Shaping a nanobody against a HicA family toxin

The target, a type II toxin-antitoxin HicA family toxin from Aquimarina sp. MAR_2010_214: MKQEGIYSVAQLAAYLKSEAYHLTYRQGSNDAYYNPRNRQYIFIPIFHERLLSKEEIIELFTESKATDLPPELEYHRFTLYLHAR

The starting nanobody: QVQLQESGGGLVQAGGSLRLSCTVSGRTDIVVAMGWFRQAAGKGREFVAAMGLRSGRTYHTDSVKGRFTISKDSAKNTMYLQMNSLKPEDTAVYYCAHALIFLPRDISGNFQNWGQGTQVTVSS

Predicted starting complex, target first:
Amino acid sequence: MKQEGIYSVAQLAAYLKSEAYHLTYRQGSNDAYYNPRNRQYIFIPIFHERLLSKEEIIELFTESKATDLPPELEYHRFTLYLHAR
Amino acid sequence: QVQLQESGGGLVQAGGSLRLSCTVSGRTDIVVAMGWFRQAAGKGREFVAAMGLRSGRTYHTDSVKGRFTISKDSAKNTMYLQMNSLKPEDTAVYYCAHALIFLPRDISGNFQNWGQGTQVTVSS
Repeated sequence: MKQEGIYSVAQLAAYLKSEAYHLTYRQGSNDAYYNPRNRQYIFIPIFHERLLSKEEIIELFTESKATDLPPELEYHRFTLYLHAR
Repeated sequence: QVQLQESGGGLVQAGGSLRLSCTVSGRTDIVVAMGWFRQAAGKGREFVAAMGLRSGRTYHTDSVKGRFTISKDSAKNTMYLQMNSLKPEDTAVYYCAHALIFLPRDISGNFQNWGQGTQVTVSS
């Protein structure tokens, strides 16, 4: 188990689901998550055990337009979700 | 699907310049990054440059830093590679590519779809 700044794809997927995203399809090595409320897609790697750094998660939020929030704030919301249990 | 069309290749003398273009069409809403790769005769395909489309963040391989600049025109769904101070070793087929995720630790691994390529030949 790694703590600060390293999270699994599974943890990211759980956060996205909590934010009304749902898995719609797979393309190549990535799963497409879609949120009907904002009509946005975010793609994340298919391997749930894969570990992502803070910088990688911020980049995913930056480029995928997963929300209107600044990517660093979206990352903070993600970490709060994980720690709230 | 996403379609890519490269243009701008050609023959140029060493020290010269070329600008490559890549136009993206189809499901452009899911594309998060664009990049350029090249393949010289008898060699594997190598990474040249990439850009995150929303952030504008760019990456260049060391051999082209300071000489090549990647940029975009969002209104035209077009990415460019400005190639200055060209050398004979830059001779290659140049491919445009797109990505659906853009992870900085493995830039080349993000790209799985390429265009047909455009030839760049630099004569001495």

The target's site has an acidic helical stretch carrying Glu55, Glu56, Glu59, Leu60 and Glu63. Its strands contribute Gln27, Asn30, Tyr41, Phe43, Ile44 and Pro45, and its loops Arg50, Ser64 and Lys65. Numbering is sequential along each chain. Nothing here is measured; every structure and outcome is computed. Each round mutates the current lead, initially the starting nanobody, and is judged against it.

1. Binder Ile101, in CDR3, rests against target Asn30, Phe43 and Leu60. What is Ile101Thr likely to do to binding? Likely nothing, so the lead stands. Threonine loses Asn30 but keeps the two hydrophobic partners, perhaps because it retains isoleucine's branched shape.

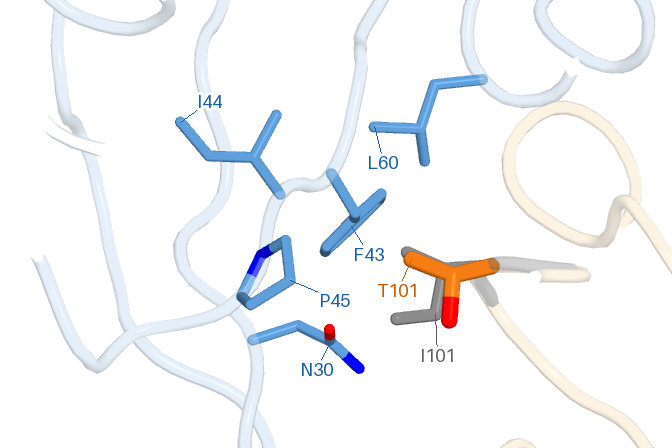
Ile101Thr near target Asn30, Phe43 and Leu60, with the old side chain gray, the new one orange and target residues blue. The close-ups each come from a single predicted structure, whose polar contacts are dashed; the text counts only contacts that most of the models share.

2. Binder Ser55, in CDR2, hydrogen-bonds to target Glu63 through backbone and side chain. True or false: Ser55His would outperform the current lead? False, it is predicted to underperform. Histidine bonds to target Glu59 instead, and binder residues 53 and 54 also lose their backbone bonds to Glu63. The ring probably crowds a loop that must sit close.

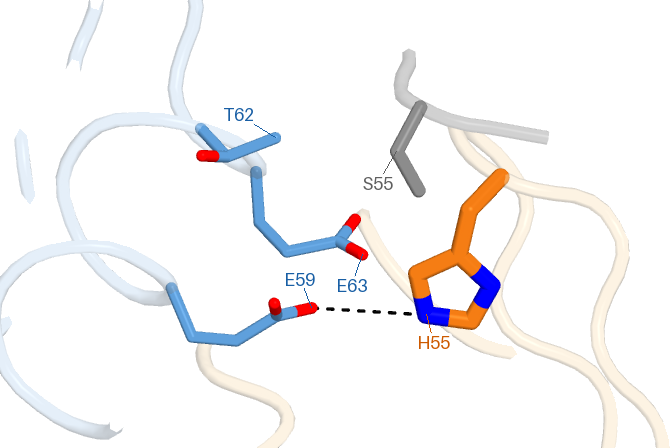
Ser55His beside target Glu59, Thr62 and Glu63.

3. Binder Ile101 touches target Asn30, Phe43 and Leu60, while binder Pro104 lies against target Glu56 and Glu59. Does Ile101Leu + Pro104Arg make a weaker binder? Not weaker; stronger, by prediction, and it becomes the current lead. Leucine trades Phe43 for target Ile44 and Pro45, while arginine makes a salt bridge and a backbone hydrogen bond with Glu59. Hydrophobic fit and opposite charge are both plausible contributors.

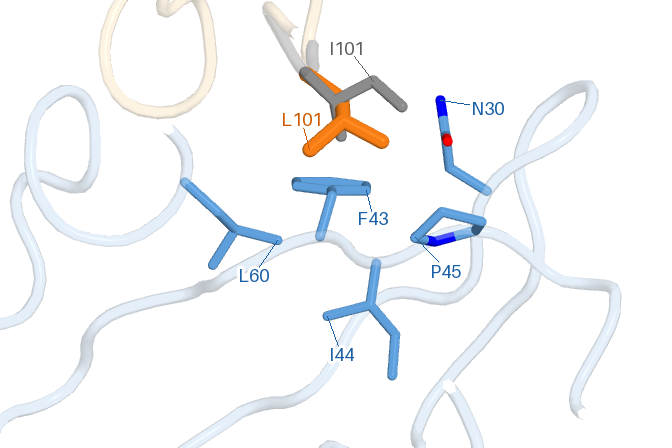
Ile101Leu among target Asn30, Phe43, Ile44, Pro45 and Leu60.

4. Binder Ile30, in CDR1, leans on target Tyr41 and Phe43, and binder Phe102 on target Glu63. Does Ile30Thr + Phe102Pro damage the interface? Yes, binding likely suffers badly. No reliable docking emerges. Threonine offers the aromatics less hydrophobic surface and proline may distort CDR3, but either could be responsible.

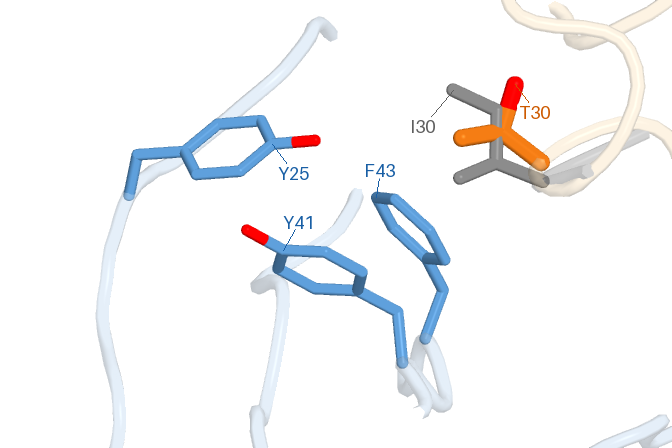
Ile30Thr near target Tyr25, Tyr41 and Phe43, with the designs superimposed.

5. With binder Phe102 lying against target Glu63, what should Phe102Lys do to binding? Likely diminish it greatly. The nanobody docks differently, and lysine finds no lasting partner despite the acidic surface. The aromatic ring may help hold CDR3 in shape.

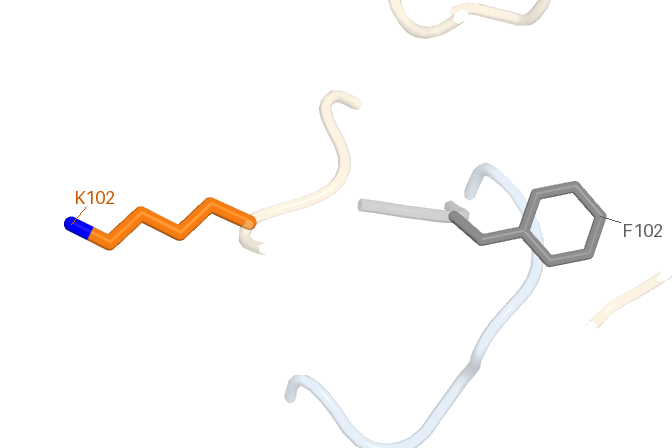
Phe102Lys with the designs superimposed and no target residue close enough to draw.

6. Binder Val32, in CDR1, touches target Glu63. True or false: Val32His would beat the current lead? False, the prediction is weaker binding. Histidine moves onto target Phe43, and binder Asp106 gains a salt bridge with target Arg50. These gains do not explain the decline; compact valine may simply fit better.

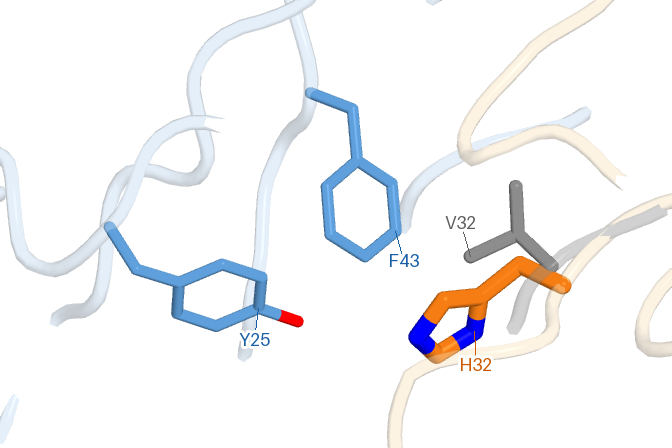
Val32His near target Tyr25 and Phe43, with the designs superimposed.

7. Binder Arg27 grazes target Tyr25 and Tyr41, and binder Leu100 sits against target Gln27 and Phe43. Do these conservative mutations, Arg27Lys + Leu100Ile, weaken binding? Yes, a weaker binder is predicted. Isoleucine keeps both partners, but lysine makes no lasting contact and binder Ile30 leaves Tyr41. A loosened CDR1 may be the cost.

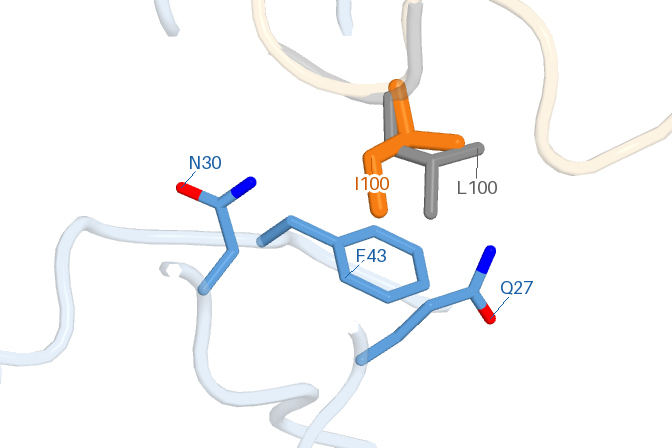
Leu100Ile beside target Gln27, Asn30 and Phe43.

8. Binder Val32 touches target Glu63, which binder Gly52 only brushes. Would Val32Ala + Gly52Asp harm the interface? Yes, modelled binding suffers severely, with no trustworthy complex. Alanine removes packing surface, while aspartate adds bulk and negative charge near a glutamate. Either could hurt.

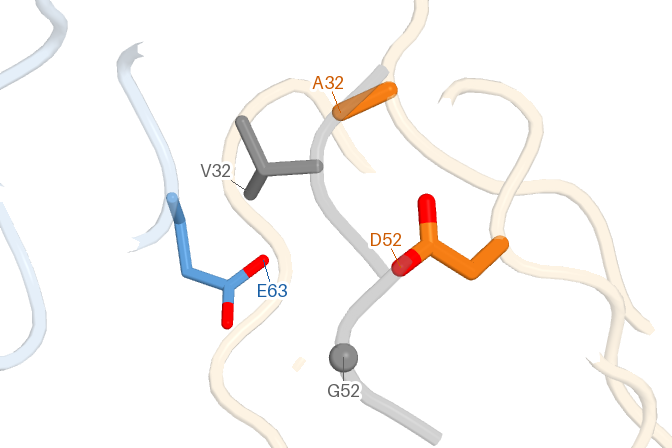
Val32Ala + Gly52Asp beside target Glu63.

9. Binder Leu53 and Tyr59 skim target Glu63 and Glu59 respectively, and binder Leu103 rests on target Glu56. What might Leu53Met + Tyr59Ile + Leu103Lys do to binding? Likely diminish it. The nanobody relocates: methionine's backbone bonds to target Asp68, isoleucine meets target Leu69, Leu73, His76 and Arg77, and lysine has no steady partner. The new patch apparently fails to replace the old.

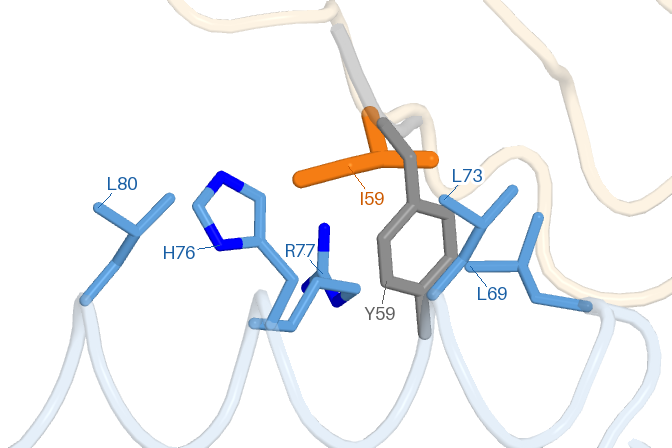
Tyr59Ile near target Leu69, Leu73, His76 and Arg77, with the designs superimposed.

10. Binder Arg104 salt-bridges target Glu59, while binder Gln112 touches target Gly28 and hydrogen-bonds to target Ser29. True or false: Arg104Gly + Gln112Asp would outperform the current lead? False, it is expected to fall far short. The docking changes and neither new residue holds the target. Both mutations make the binder more negative, probably a poor match for this site.

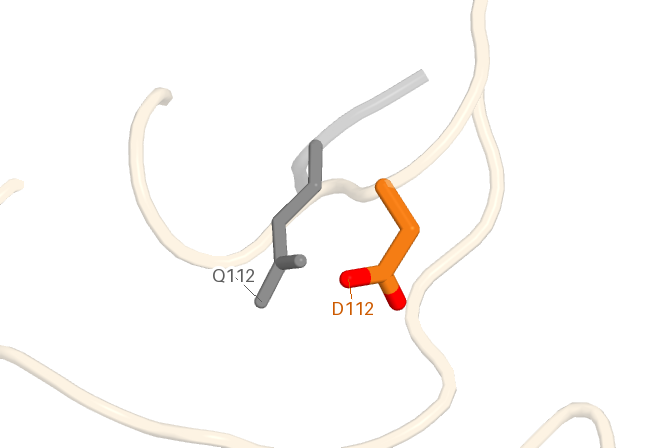
Gln112Asp with the designs superimposed and no target residue within drawing range.

11. Binder Arg105 lies against target Glu56. Is the Arg105Ser variant a weaker binder? No, it is predicted to be stronger, and becomes the current lead. Serine hydrogen-bonds to target Arg50 and Glu56, adding a backbone bond to Glu56, and binder Leu53 regains a backbone bond to target Glu63 lost in round 3. A small neutral hydroxyl can serve both charges, whereas arginine may have been repelled by Arg50.

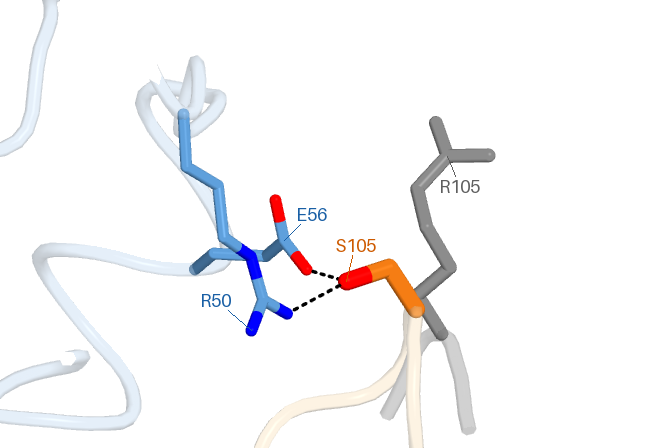
Arg105Ser beside target Arg50 and Glu56.

12. Binder Arg54 engages target Glu63, Ser64 and Lys65; binder Leu100 touches target Gln27 and Phe43; and binder Arg104 spans target Glu55, Glu56 and Glu59. Does Arg54Glu + Leu100Tyr + Arg104Gln damage the interface? Yes, binding likely suffers greatly. Tyrosine keeps leucine's partners, but glutamate holds only Glu63, and glutamine only Glu59, without the salt bridge. Losing two positive charges and adding a negative one beside the acidic helix is a likely cause.

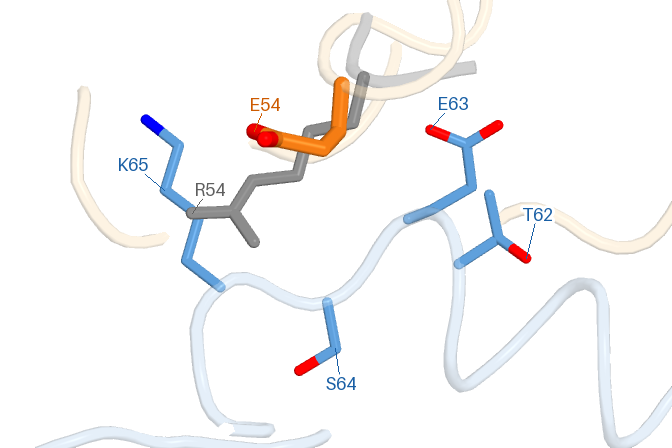
Arg54Glu near target Thr62, Glu63, Ser64 and Lys65.

13. Binder Ser55 has its two hydrogen bonds to target Glu63. What would Ser55Asn do to binding? Likely diminish it sharply. Asparagine only skims the helix, and the backbones of binder residues 53 to 55 all release Glu63. As with histidine, a polar side chain larger than serine seems not to fit.

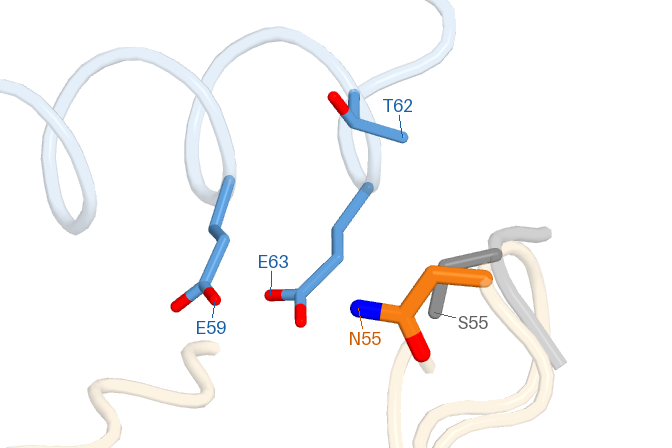
Ser55Asn beside target Glu59, Thr62 and Glu63.

14. Binder Gly52 and Tyr59 graze target Glu63 and Glu59 respectively, and binder Ser105 bonds to target Arg50 and Glu56. True or false: Gly52Asp + Tyr59Arg + Ser105Tyr would beat the current lead? False, it is predicted to do far worse, with no dependable docking. Gly52Asp, shared with round 8, is suspect but never tested alone; tyrosine may also overfill serine's place.

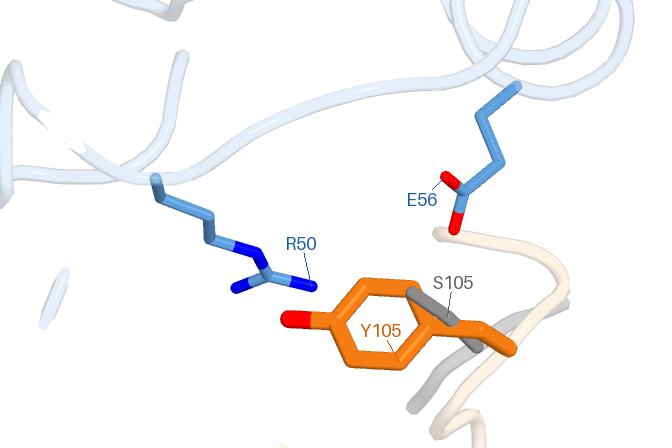
Ser105Tyr near target Arg50 and Glu56, with the designs superimposed.

15. Binder Ile30 contacts target Tyr41 and Phe43, and binder Arg54 holds target Glu63, Ser64 and Lys65. Does Ile30Trp + Arg54Tyr weaken binding? Yes, the model gives a much weaker binder. Tryptophan adds target Tyr25, but tyrosine keeps only packing against Ser64 and Lys65, and CDR2's backbone bonds to Glu63 vanish. Extra aromatic contact apparently cannot make up for them.

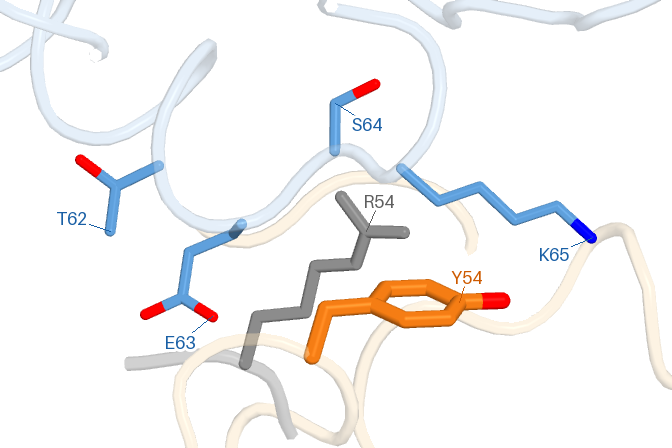
Arg54Tyr near target Thr62, Glu63, Ser64 and Lys65.

16. Binder Met34 has no steady target contact, binder Leu100 touches target Gln27 and Phe43, and binder Asn110 brushes target Asn30. Would Met34Leu + Leu100Ser + Asn110Gln harm the interface? No, it likely benefits binding, and becomes the current lead. Serine hydrogen-bonds to Gln27 while still touching Phe43, the longer glutamine bonds to Asn30, and leucine stays off the target. Polar partners may suit these two target amides, though no mutation is isolated.

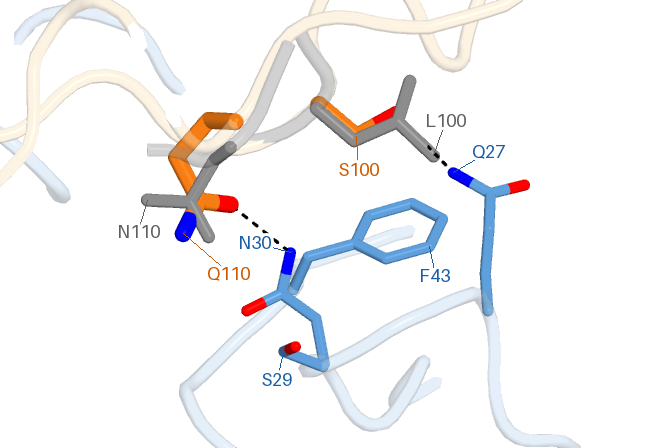
Leu100Ser + Asn110Gln near target Gln27, Ser29, Asn30 and Phe43.

17. Binder Leu53 bonds to target Glu63 through its backbone. What is Leu53Glu likely to do to binding? Likely diminish it greatly. Glutamate hardly meets Glu63, and binder residues 54 and 55 lose their backbone bonds to it too. Like charges probably push the loop away.

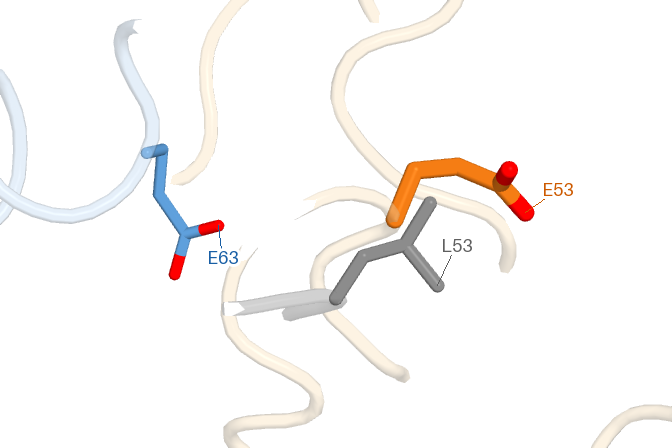
Leu53Glu beside target Glu63.

18. Binder Gly52 brushes target Glu63, binder Ser55 bonds to it, and binder Leu101 nestles among target Asn30, Ile44, Pro45 and Leu60. True or false: Gly52Tyr + Ser55Tyr + Leu101Phe would outperform the current lead? False, it is predicted to trail far behind. No credible complex forms, plausibly because three added rings overcrowd the interface.

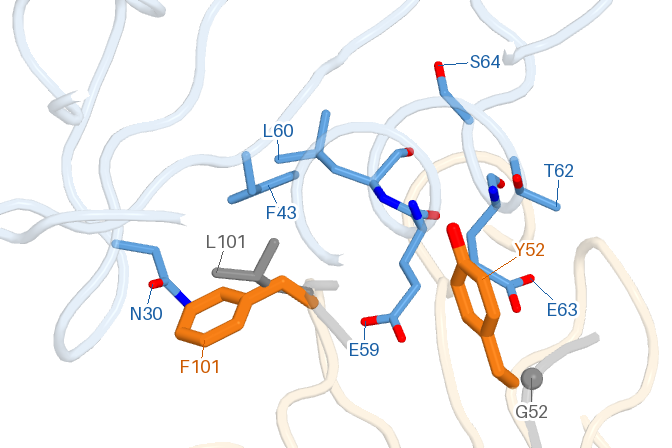
Leu101Phe and Gly52Tyr near target Phe43, Leu60 and Glu63, with the designs superimposed.

19. Binder Val32 touches target Glu63, binder Leu101 occupies the patch by target Leu60, and binder Ser105 links target Arg50 and Glu56. Does Val32Ile + Leu101Gly + Ser105Gly make a weaker binder? Yes, far weaker by prediction. The nanobody shifts, leaving Gly101 without a steady partner and Ile32 and Gly105 skimming target Asp68 and Glu72. Two glycines probably both strip contacts and slacken CDR3.

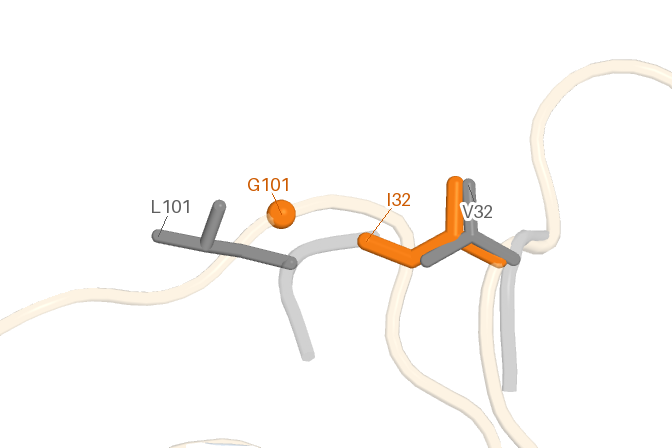
Leu101Gly and Val32Ile with the designs superimposed and no target residue near enough to draw.

The best design is the lead from round 16, predicted to bind far better than the start. It carries Met34Leu + Leu100Ser + Ile101Leu + Pro104Arg + Arg105Ser + Asn110Gln.

Its sequence: QVQLQESGGGLVQAGGSLRLSCTVSGRTDIVVALGWFRQAAGKGREFVAAMGLRSGRTYHTDSVKGRFTISKDSAKNTMYLQMNSLKPEDTAVYYCAHASLFLRSDISGQFQNWGQGTQVTVSS

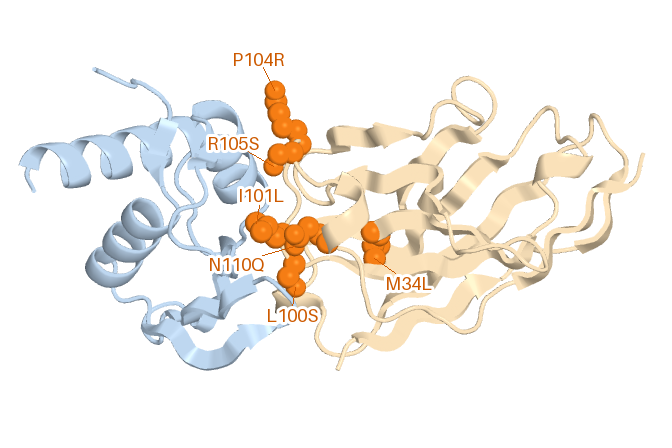
The final complex, with the target pale blue, the binder pale orange and side chains differing from the start as orange spheres.

What does this target want? The predictions favor a CDR2 close enough for the backbone of binder residues 53 to 55 to bond with target Glu63, with small serine at 55. They favor binder arginines at 54, 57 and 104 along the acidic helix, but serine at 105, where target Arg50 adjoins Glu56. Moderate aliphatic side chains suit the hydrophobic patches: binder Leu101 by target Ile44, Pro45 and Leu60, and binder Ile30 on target Tyr41 and Phe43. Binder Val32 and Phe102 are best kept, and polar Ser100 and Gln110 appear to suit target Gln27 and Asn30.

The predictions disfavor a larger residue at binder position 55, acid at 53 and lysine at 102. Less certainly, since these mutations came in groups, they disfavor replacing binder Gly52, removing the arginines at 54 and 104, and cutting CDR3's contacting side chains down to glycine.